The target is a RidA family protein, with the sequence: MRFARLWILGSFVAGTLALAQNGAAARPDVQFKNSSDISSPAGYSHAVVVNSGKIVFLSGQVGLDKHGEMVGKDDFHAQVAQVFANLRSALSAAGATPSDLVKLNYYIVGLNHDKLVAIRDVRDQMINKEHPPASTLAGVQTLFREDALIEVEAVAVIP

Starting antibody Fv (each chain numbered sequentially, with H: for heavy, L: for light and no prefix for the target): VH: EVQLVQSGAEVKKPGSSVKVSCKASGGTFNRGLDSWVRQAPGQGLEWMGGIFPILETINYAQKFQGRVTITADESTSTAYMELSSLRSEDTAVYYCARGDGYRSSGPSWGQGTLVTVSS VL: NFMLTQPHSVSESPGKTVTISCTRSSGRIDDEFVYWYQQRPGSAPTTVIYRFNKRPSGVPDRFSGSIDSSSNSASLTISGLKTEDEADYYCQSLDSSTGSYVFGGGTKLTVL

A model of the two together, with the target as the first chain:
């Protein structure tokens, strides 16, 4: 004698519940807006509107490692990479990810075009390109340490 | 100066996988090992993917997405590229390349690894 | 998404100067670093220019890289051509929309 085969049970209900739970836990109501009345933005948004969520203020980061040593003395590219690694770590400490960024502020010693390219090259490995943060980037005479060539501060929003 | 030494040539059957290694030695920048490039016979260079270890990011060319896996072992200074579901069109020389302090396709290149896919 | 277009081949006499162009089809050439590689027959590529215009140690100063924003192109210039410069040359830049690097189609340099 063979027993009747069981009905095929799909995981539809479990999958649907997971999707609904993920949808209900979606990121805060944040809108990224650009104006057609000014030049097209490259790698940033003209405005970011935050309607809900918790605001995370991230202190400016310089190219120091966890031992307080400057990574890439006189090497702008290496300092940029370390700054963004430090921002990722600061985000994680607040329960955030790089996709939660809404504002970036850059302070650059001796700003020139090649430094802009270096920043873009590293930044674009990390930010949400579909919804990039609002951004300000300016040259400065010096930073709080003589050997620091770049500092980046940020704001994020989480649920 | 960084030197990159790759594993030896391989002959593979269609549908199998290959894993190529790339060991870095010398130099002062171990953080930037990380592009894989291939060249089919008589063809140009084709970027496959890369790792940027300090930011913990990995990018694959869309053509290879789902078939390629790139990994690195910092303790041995060795990177790996594994290509699965091999086809005859995957016959090529495979190169690793290391950037100048973070991920790029230069300034250092490995010697190349010939992978031949034939029945 | 973009393409980097190079001439298929160029030729020039020893002692002369050659320029190999690399034209970007969309987006700005000067927004992402450009790299140049030399590949002699039967050999692995070597880097001759990185980050627009920098030379690795051991690359002669007769190799130079430049950008022309008006034509949206990069150029590799080789002065004082030697027979040993006969090789294939590739440009490369980043597609920031995908995080993927793009190679030019390559240029065969013949030194007559």
């Amino acid at each position: 004698m063979r027993f009747a085969r069981l009905w095929i049970l799909g995981s539809f209900v479990a999958g649907t519940l997971a999707l609904a739970q993920n949808g209900a836990a979606a990121r805060p109501d944040v809108q990224f807006k650009n104006s057609s009345d000014i030049s097209s933005p490259a790698g940033y948004s003209h405005a970011v509107v935050v309607n809900s969520g918790k605001i995370v203020f991230l202190s400016g980061q310089v190219g120091l490692d966890k031992h307080g040593e400057m990574v890439g003395k006189d090497d702008f590219h290496a300092q940029v990479a370390q700054v963004f690694a430090n921002l990722r770590s600061a985000l994680s400490a607040a329960g955030a990810t790089p996709s939660d960024l809404v504002k970036l502020n850059y302070y650059i010693v001796g700003l020139n075009h090649d430094k802009l390219v270096a920043i873009r090259d590293v930044r674009d490995q990390m930010i949400n390109k579909e919804h990039p943060p609002a951004s300000t980037l300016a040259g400065v005479q010096t930073l709080f340490r003589e050997d620091a060539l770049i500092e980046v501060e940020a704001v994020a929003v989480i649920p | 100066e960084v030197q990159l030494v790759q594993s030896g040539a391989e002959v593979k059957k269609p549908g199998s996988s290959v894993k190529v290694s790339c060991k870095a030695s010398g130099g002062t920048f171990n953080r930037g090992l990380d592009s894989w490039v291939r060249q089919a016979p008589g063809q140009g260079l084709e970027w496959m993917g890369g790792i940027f270890p300090i930011l913990e990011t990995i990018n694959y060319a869309q053509k290879f997405q789902g078939r390629v896996t790139i990994t690195a072992d910092e303790s041995t200074s060795t990177a790996y590229m594994e290509l699965s579901s091999l086809r005859s069109e995957d016959t090529a020389v495979y190169y690793c390349a290391r950037g100048d302090g973070y991920r790029s396709s230069g300034p250092s290149w490995g010697q190349g690894t010939l992978v031949t896919v034939s029945s | 998404n973009f393409m980097l277009t190079q001439p298929h081949s160029v030729s020039e006499s020893p002692g002369k100067t050659v320029t190999i162009s690399c034209t970007r089809s969309s987006g700005r050439i000067d927004d992402e670093f450009v790299y140049w590689y030399q590949q002699r027959p039967g050999s692995a590529p070597t880097t001759v220019i990185y980050r627009f215009n920098k030379r690795p140690s051991g690359v002669p100063d007769r190799f130079s890289g430049s950008i022309d924003s008006s034509s949206n192109s990069a150029s590799l210039t080789i002065s004082g051509l030697k027979t040993e410069d006969e090789a294939d040359y590739y440009c490369q830049s980043l597609d920031s929309s995908t995080g993927s690097y793009v190679f030019g189609g390559g240029t065969k340099l013949t030194v007559l």

All structures and binding outcomes described here come from prediction, and none has been measured.

## Mutant 1: L:F33L

L:F33L, in CDR-L1, is predicted to be deleterious relative to the starting design, which serves as the first reference. Leucine keeps the position hydrophobic but gives up the flat aromatic ring. Neither design can be placed on the target with confidence, so there are no contacts to explain the difference. The reference keeps L:F33.

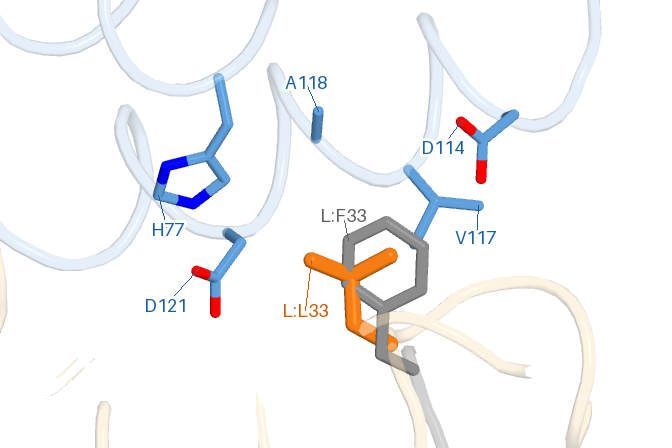
L:F33L with the old side chain in gray, the new one in orange, and target residues H77, D114, V117, A118 and D121 in blue. These views use one predicted model apiece and draw its polar contacts as dashes; the text follows the consensus of the predictions, so the two can differ.

## Mutant 2: H:G101Y

The CDR-H3 mutation H:G101Y is predicted to be strongly beneficial. The Fv, previously without a reliable binding mode, now settles on the target. The new tyrosine lies against H77, A81, D121 and V122 and hydrogen-bonds to D121 and Q125, all in target helices. Its ring and hydroxyl probably provide an anchor on this partly nonpolar, partly polar surface that glycine cannot. This mutant becomes the reference.

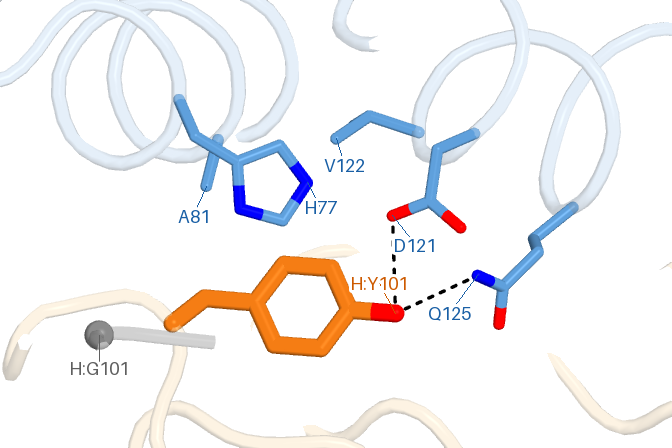
H:G101Y beside target residues H77, A81, D121, V122 and Q125.

## Mutant 3: H:N59Q

For H:N59Q, in CDR-H2, the prediction is neutral. The asparagine only grazes Q125, and glutamine, one methylene longer, makes similarly faint contact with Q125 and K129. Elsewhere, L:R51 gains a hydrogen bond to H77. A longer amide seems to add little at this edge of the interface, and the mutation is not kept.

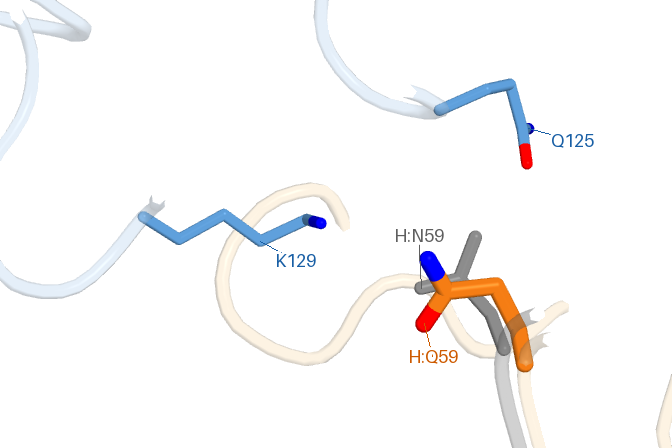
H:N59Q with target residues Q125 and K129.

## Mutant 4: L:F33V

L:F33V is predicted to be strongly deleterious. In the reference, this CDR-L1 phenylalanine rests against H77, V117, A118 and D121; with valine, the Fv no longer has a dependable placement. A short, beta-branched side chain probably cannot span the helical surface that the ring covers. The reference is unchanged.

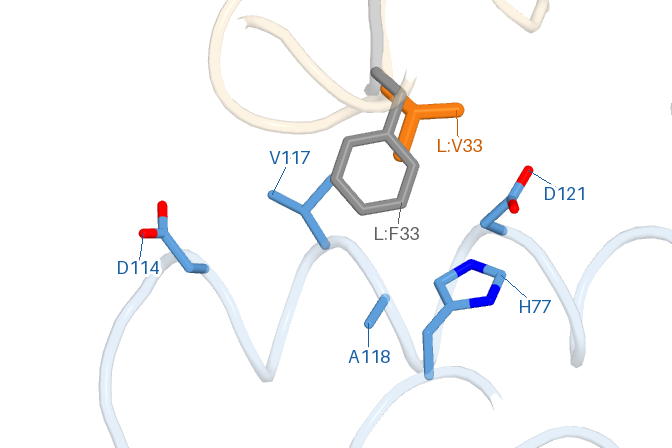
L:F33V near target residues H77, D114, V117, A118 and D121.

## Mutant 5: H:D34Y

A strongly beneficial effect is predicted for H:D34Y, in CDR-H1. Neither aspartate nor tyrosine makes a lasting contact with the target here. Elsewhere, L:R51 gains a hydrogen bond to H77, while H:Y101 loses its packing against A81 and H:S104 its hydrogen bond to D75.

These shifts do not account for so large a gain. One possibility is that exchanging a charge for an aromatic ring supports the binding loops from within the Fv. The mutation joins H:G101Y in the reference.

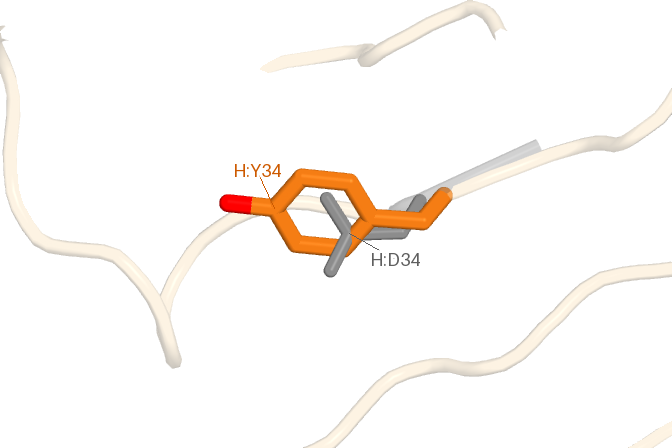
H:D34Y, with no target residue near enough to be drawn.

## Mutant 6: L:S97E

L:S97E, in CDR-L3, comes out neutral in the prediction. Both serine and glutamate merely brush K129, in a target loop. Glutamate could in principle pair with that lysine, but no salt bridge appears, perhaps because both flexible side chains remain solvated. L:S97 stays.

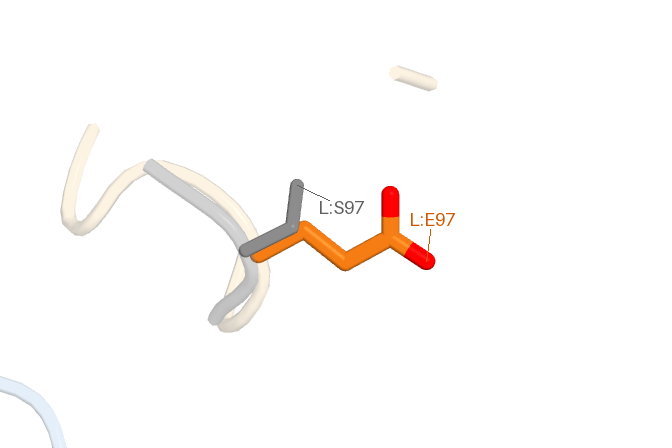
L:S97E, shown without target residues because none lies within drawing range.

## Mutant 7: H:F52M

In CDR-H2, H:F52M is predicted to be deleterious. The phenylalanine sits against Q125, whereas methionine holds no consistent contact with the target. H:Y101 picks up a hydrogen bond to Q125, apparently too little to compensate. A rigid ring likely offers the glutamine a better packing surface than a flexible thioether chain does, and the reference retains H:F52.

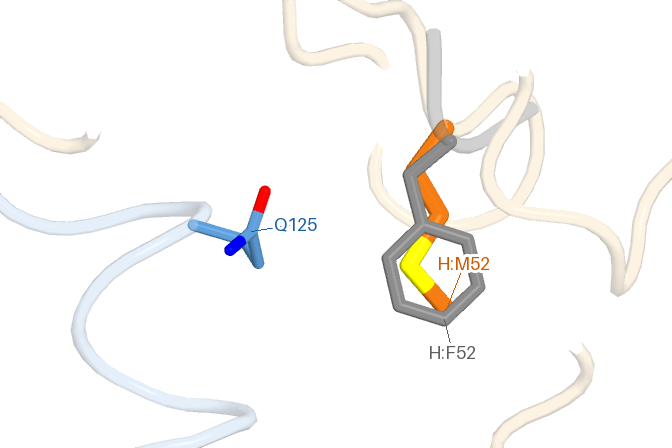
H:F52M next to target residue Q125.

## Mutant 8: L:F33Y

L:F33Y is predicted to be beneficial. Tyrosine preserves the ring's packing against H77, V117, A118 and D121 and adds a hydrogen bond to H77. That histidine in turn loses its contact with H:Y101 and its hydrogen bond with L:R51, and L:E32 comes close to the like-charged D121.

Taken with the leucine and valine results, this suggests that the site favors an aromatic ring, with room for a hydroxyl that can engage the histidine. The mutation is carried into the reference.

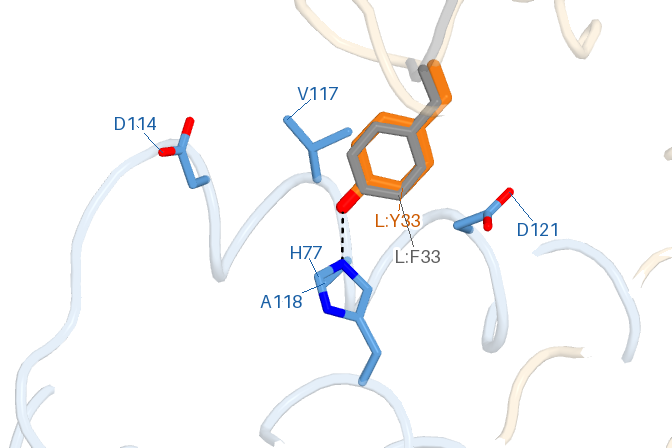
L:F33Y among target residues H77, D114, V117, A118 and D121.

## Mutant 9: L:G99Y

The predicted effect of L:G99Y, in CDR-L3, is neutral. Glycine scarcely reaches D124 and K129, while tyrosine packs against D124, Q125 and K129 and hydrogen-bonds to Q125 and the backbone of D121. H:Y101 also gains contacts with A78, A81 and D121.

However, H:F52 loses its packing against Q125, H:T57 its hydrogen bond to that residue's backbone, and L:S96 its contact with D124. The added ring appears to trade existing interactions for new ones, and it is not adopted.

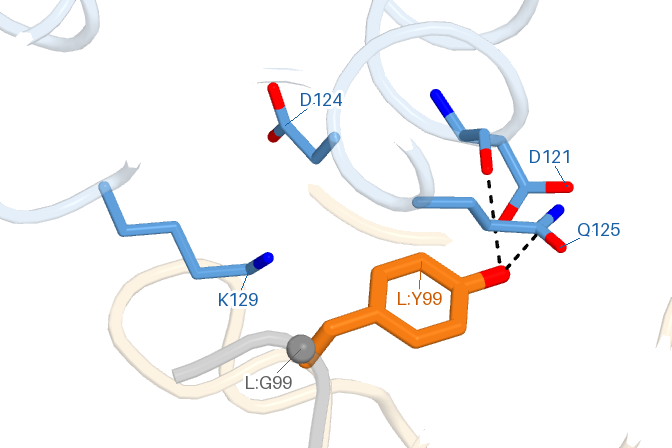
L:G99Y with target residues D121, D124, Q125 and K129.

## Mutant 10: L:D30V

L:D30V, in CDR-L1, is predicted to be neutral. Aspartate leans on H113 and hydrogen-bonds to it through the binder's main chain. Valine loses the packing but keeps the bond, which needs no particular side-chain group. Nearby, L:E32 exchanges its proximity to D121 for a salt bridge with R120, without a net gain. The reference stands.

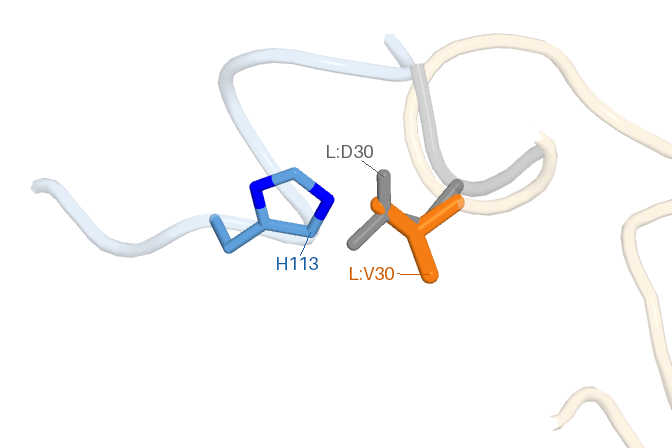
L:D30V beside target residue H113.

## Mutant 11: L:E32S

With L:E32S, the predicted outcome is neutral. This CDR-L1 glutamate lies close to the acidic D121 and D124; serine removes that likely repulsion and only skims V117. Hydrogen bonds form from H:N59 to the Q125 backbone and from L:S96 to D124. Meanwhile, L:D31 loses its packing and salt bridge with R120, and L:Y101 its hydrogen bond to Q125. Gains and losses plausibly cancel, and L:E32 remains.

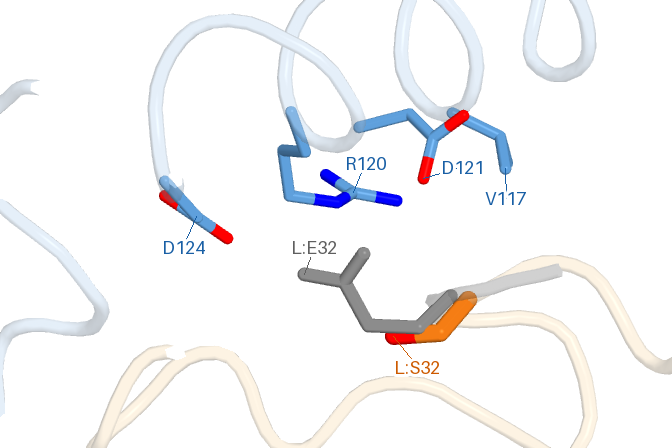
L:E32S near target residues V117, R120, D121 and D124.

## Mutant 12: L:R51P

The prediction for L:R51P, in CDR-L2, is strongly deleterious. Arginine lies against H77, but proline has no persistent target contact, and L:Y101 also loses its hydrogen bond to Q125. New contacts from H:Y101 to H77 and D121, and from L:F52 to D114, do not make up for this. Besides lacking reach, proline restricts the backbone and has no amide hydrogen, so it may distort the loop. The mutation is dropped.

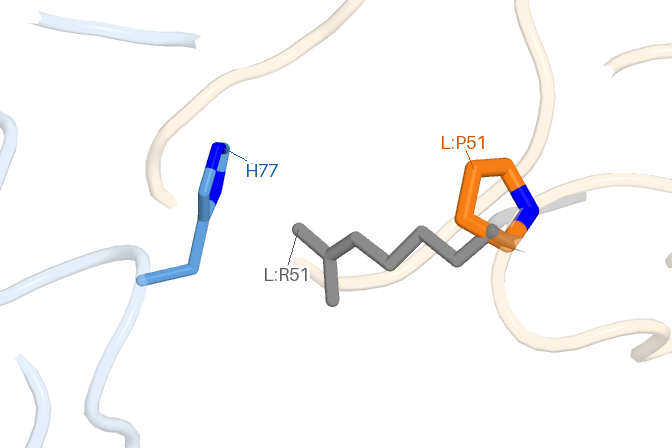
L:R51P with target residue H77.

## Mutant 13: L:D30S

A neutral result is predicted for L:D30S. The packing and main-chain hydrogen bond with H113 give way to glancing contact with H113 and V117. Since both interactions can go at no evident cost, this end of CDR-L1 probably contributes little. The reference keeps its aspartate.

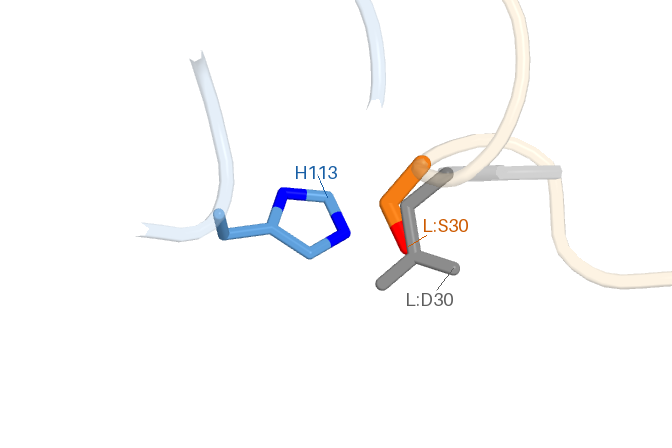
L:D30S next to target residue H113.

## Mutant 14: L:D31L

L:D31L, in CDR-L1, is predicted to be neutral. Leucine retains the aspartate's main-chain hydrogen bond and packing with R120 but cannot form its salt bridge. L:E32 now pairs with R120 and is no longer close to D121, while L:L94 gains contact with D124. The neighboring acid seems to stand in for the one removed. The mutation is not carried forward.

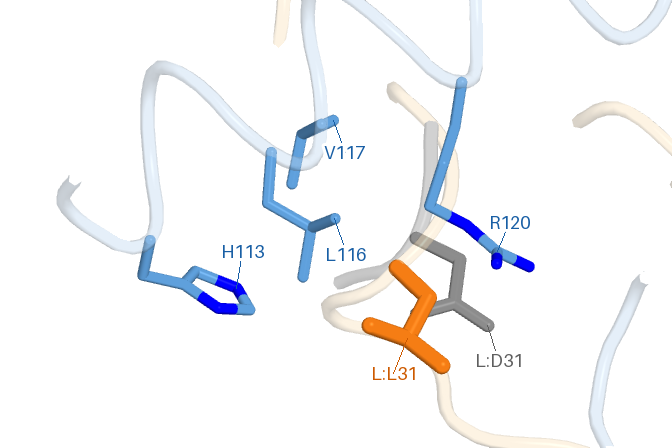
L:D31L among target residues H113, L116, V117 and R120.

## Mutant 15: L:D30G

Removing the side chain with L:D30G has a neutral predicted effect. Glycine no longer packs against H113, though its backbone still hydrogen-bonds to it. Valine, serine and glycine all fare about as well as aspartate, which suggests that side-chain identity matters little here. The reference does not change.

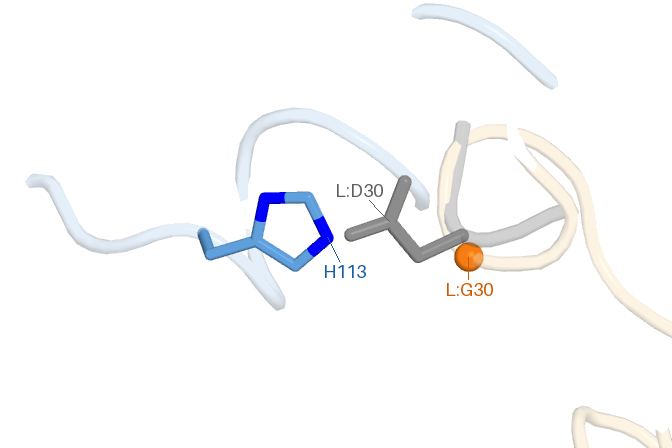
L:D30G with target residue H113.

## Mutant 16: L:R51K

L:R51K is predicted to be neutral. Lysine packs against H77 as arginine does and also hydrogen-bonds to it. L:Y33 gives up its packing and hydrogen bond with H77, while H:Y101 gains packing there and a hydrogen bond to D121. In contrast to proline, another long, basic side chain appears to fill the role, with contacts redistributed around the histidine. L:R51 is retained.

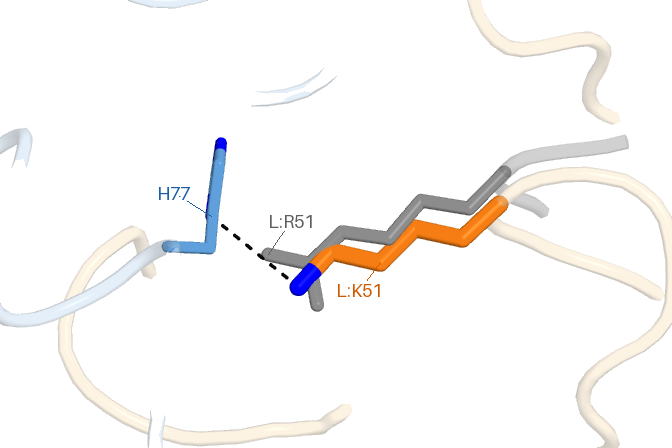
L:R51K beside target residue H77.

## Final design

The best design overall is mutant 8, H:D34Y/H:G101Y/L:F33Y. Together these mutations are predicted to be strongly beneficial relative to the start, and the interface is modelled with confidence.

Final sequence: VH: EVQLVQSGAEVKKPGSSVKVSCKASGGTFNRGLYSWVRQAPGQGLEWMGGIFPILETINYAQKFQGRVTITADESTSTAYMELSSLRSEDTAVYYCARGDYYRSSGPSWGQGTLVTVSS VL: NFMLTQPHSVSESPGKTVTISCTRSSGRIDDEYVYWYQQRPGSAPTTVIYRFNKRPSGVPDRFSGSIDSSSNSASLTISGLKTEDEADYYCQSLDSSTGSYVFGGGTKLTVL

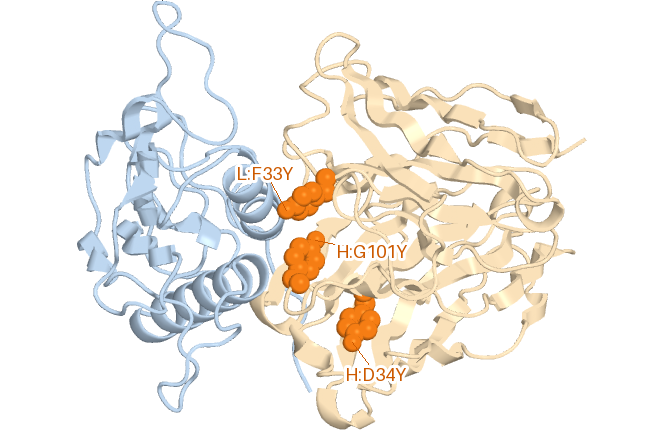
The final complex, with the target in pale blue, the binder in pale orange and the side chains of H:D34Y/H:G101Y/L:F33Y as orange spheres.

## What the target wants from a binder

The predictions favor aromatic side chains against the helical surface formed by H77 and the stretch from V117 to Q125. Tyrosine is preferred at H:101, where it covers D121 and V122 in the final design, and at L:33, where it spans H77, V117, A118 and D121 and hydrogen-bonds to the histidine. Phenylalanine suits H:52, against Q125, and L:51 accepts either arginine or lysine beside H77. Tyrosine is also strongly favored over aspartate at H:34, probably for an indirect reason.

Around this core, H:I54 and H:L55 meet the nonpolar patch of F84, A85 and M126, H:E56 pairs with R88, and H:Y102 rests on V71, A81 and Q82. These positions are not varied, so their preferences remain open.

The models argue against aliphatic replacements for the rings at L:33 and H:52, glycine at H:101 and proline at L:51. They are indifferent to the substitutions tried at H:59, L:30, L:31, L:32, L:97 and L:99, where even added contacts or relief of a like-charge pairing bring no clear gain in predicted binding.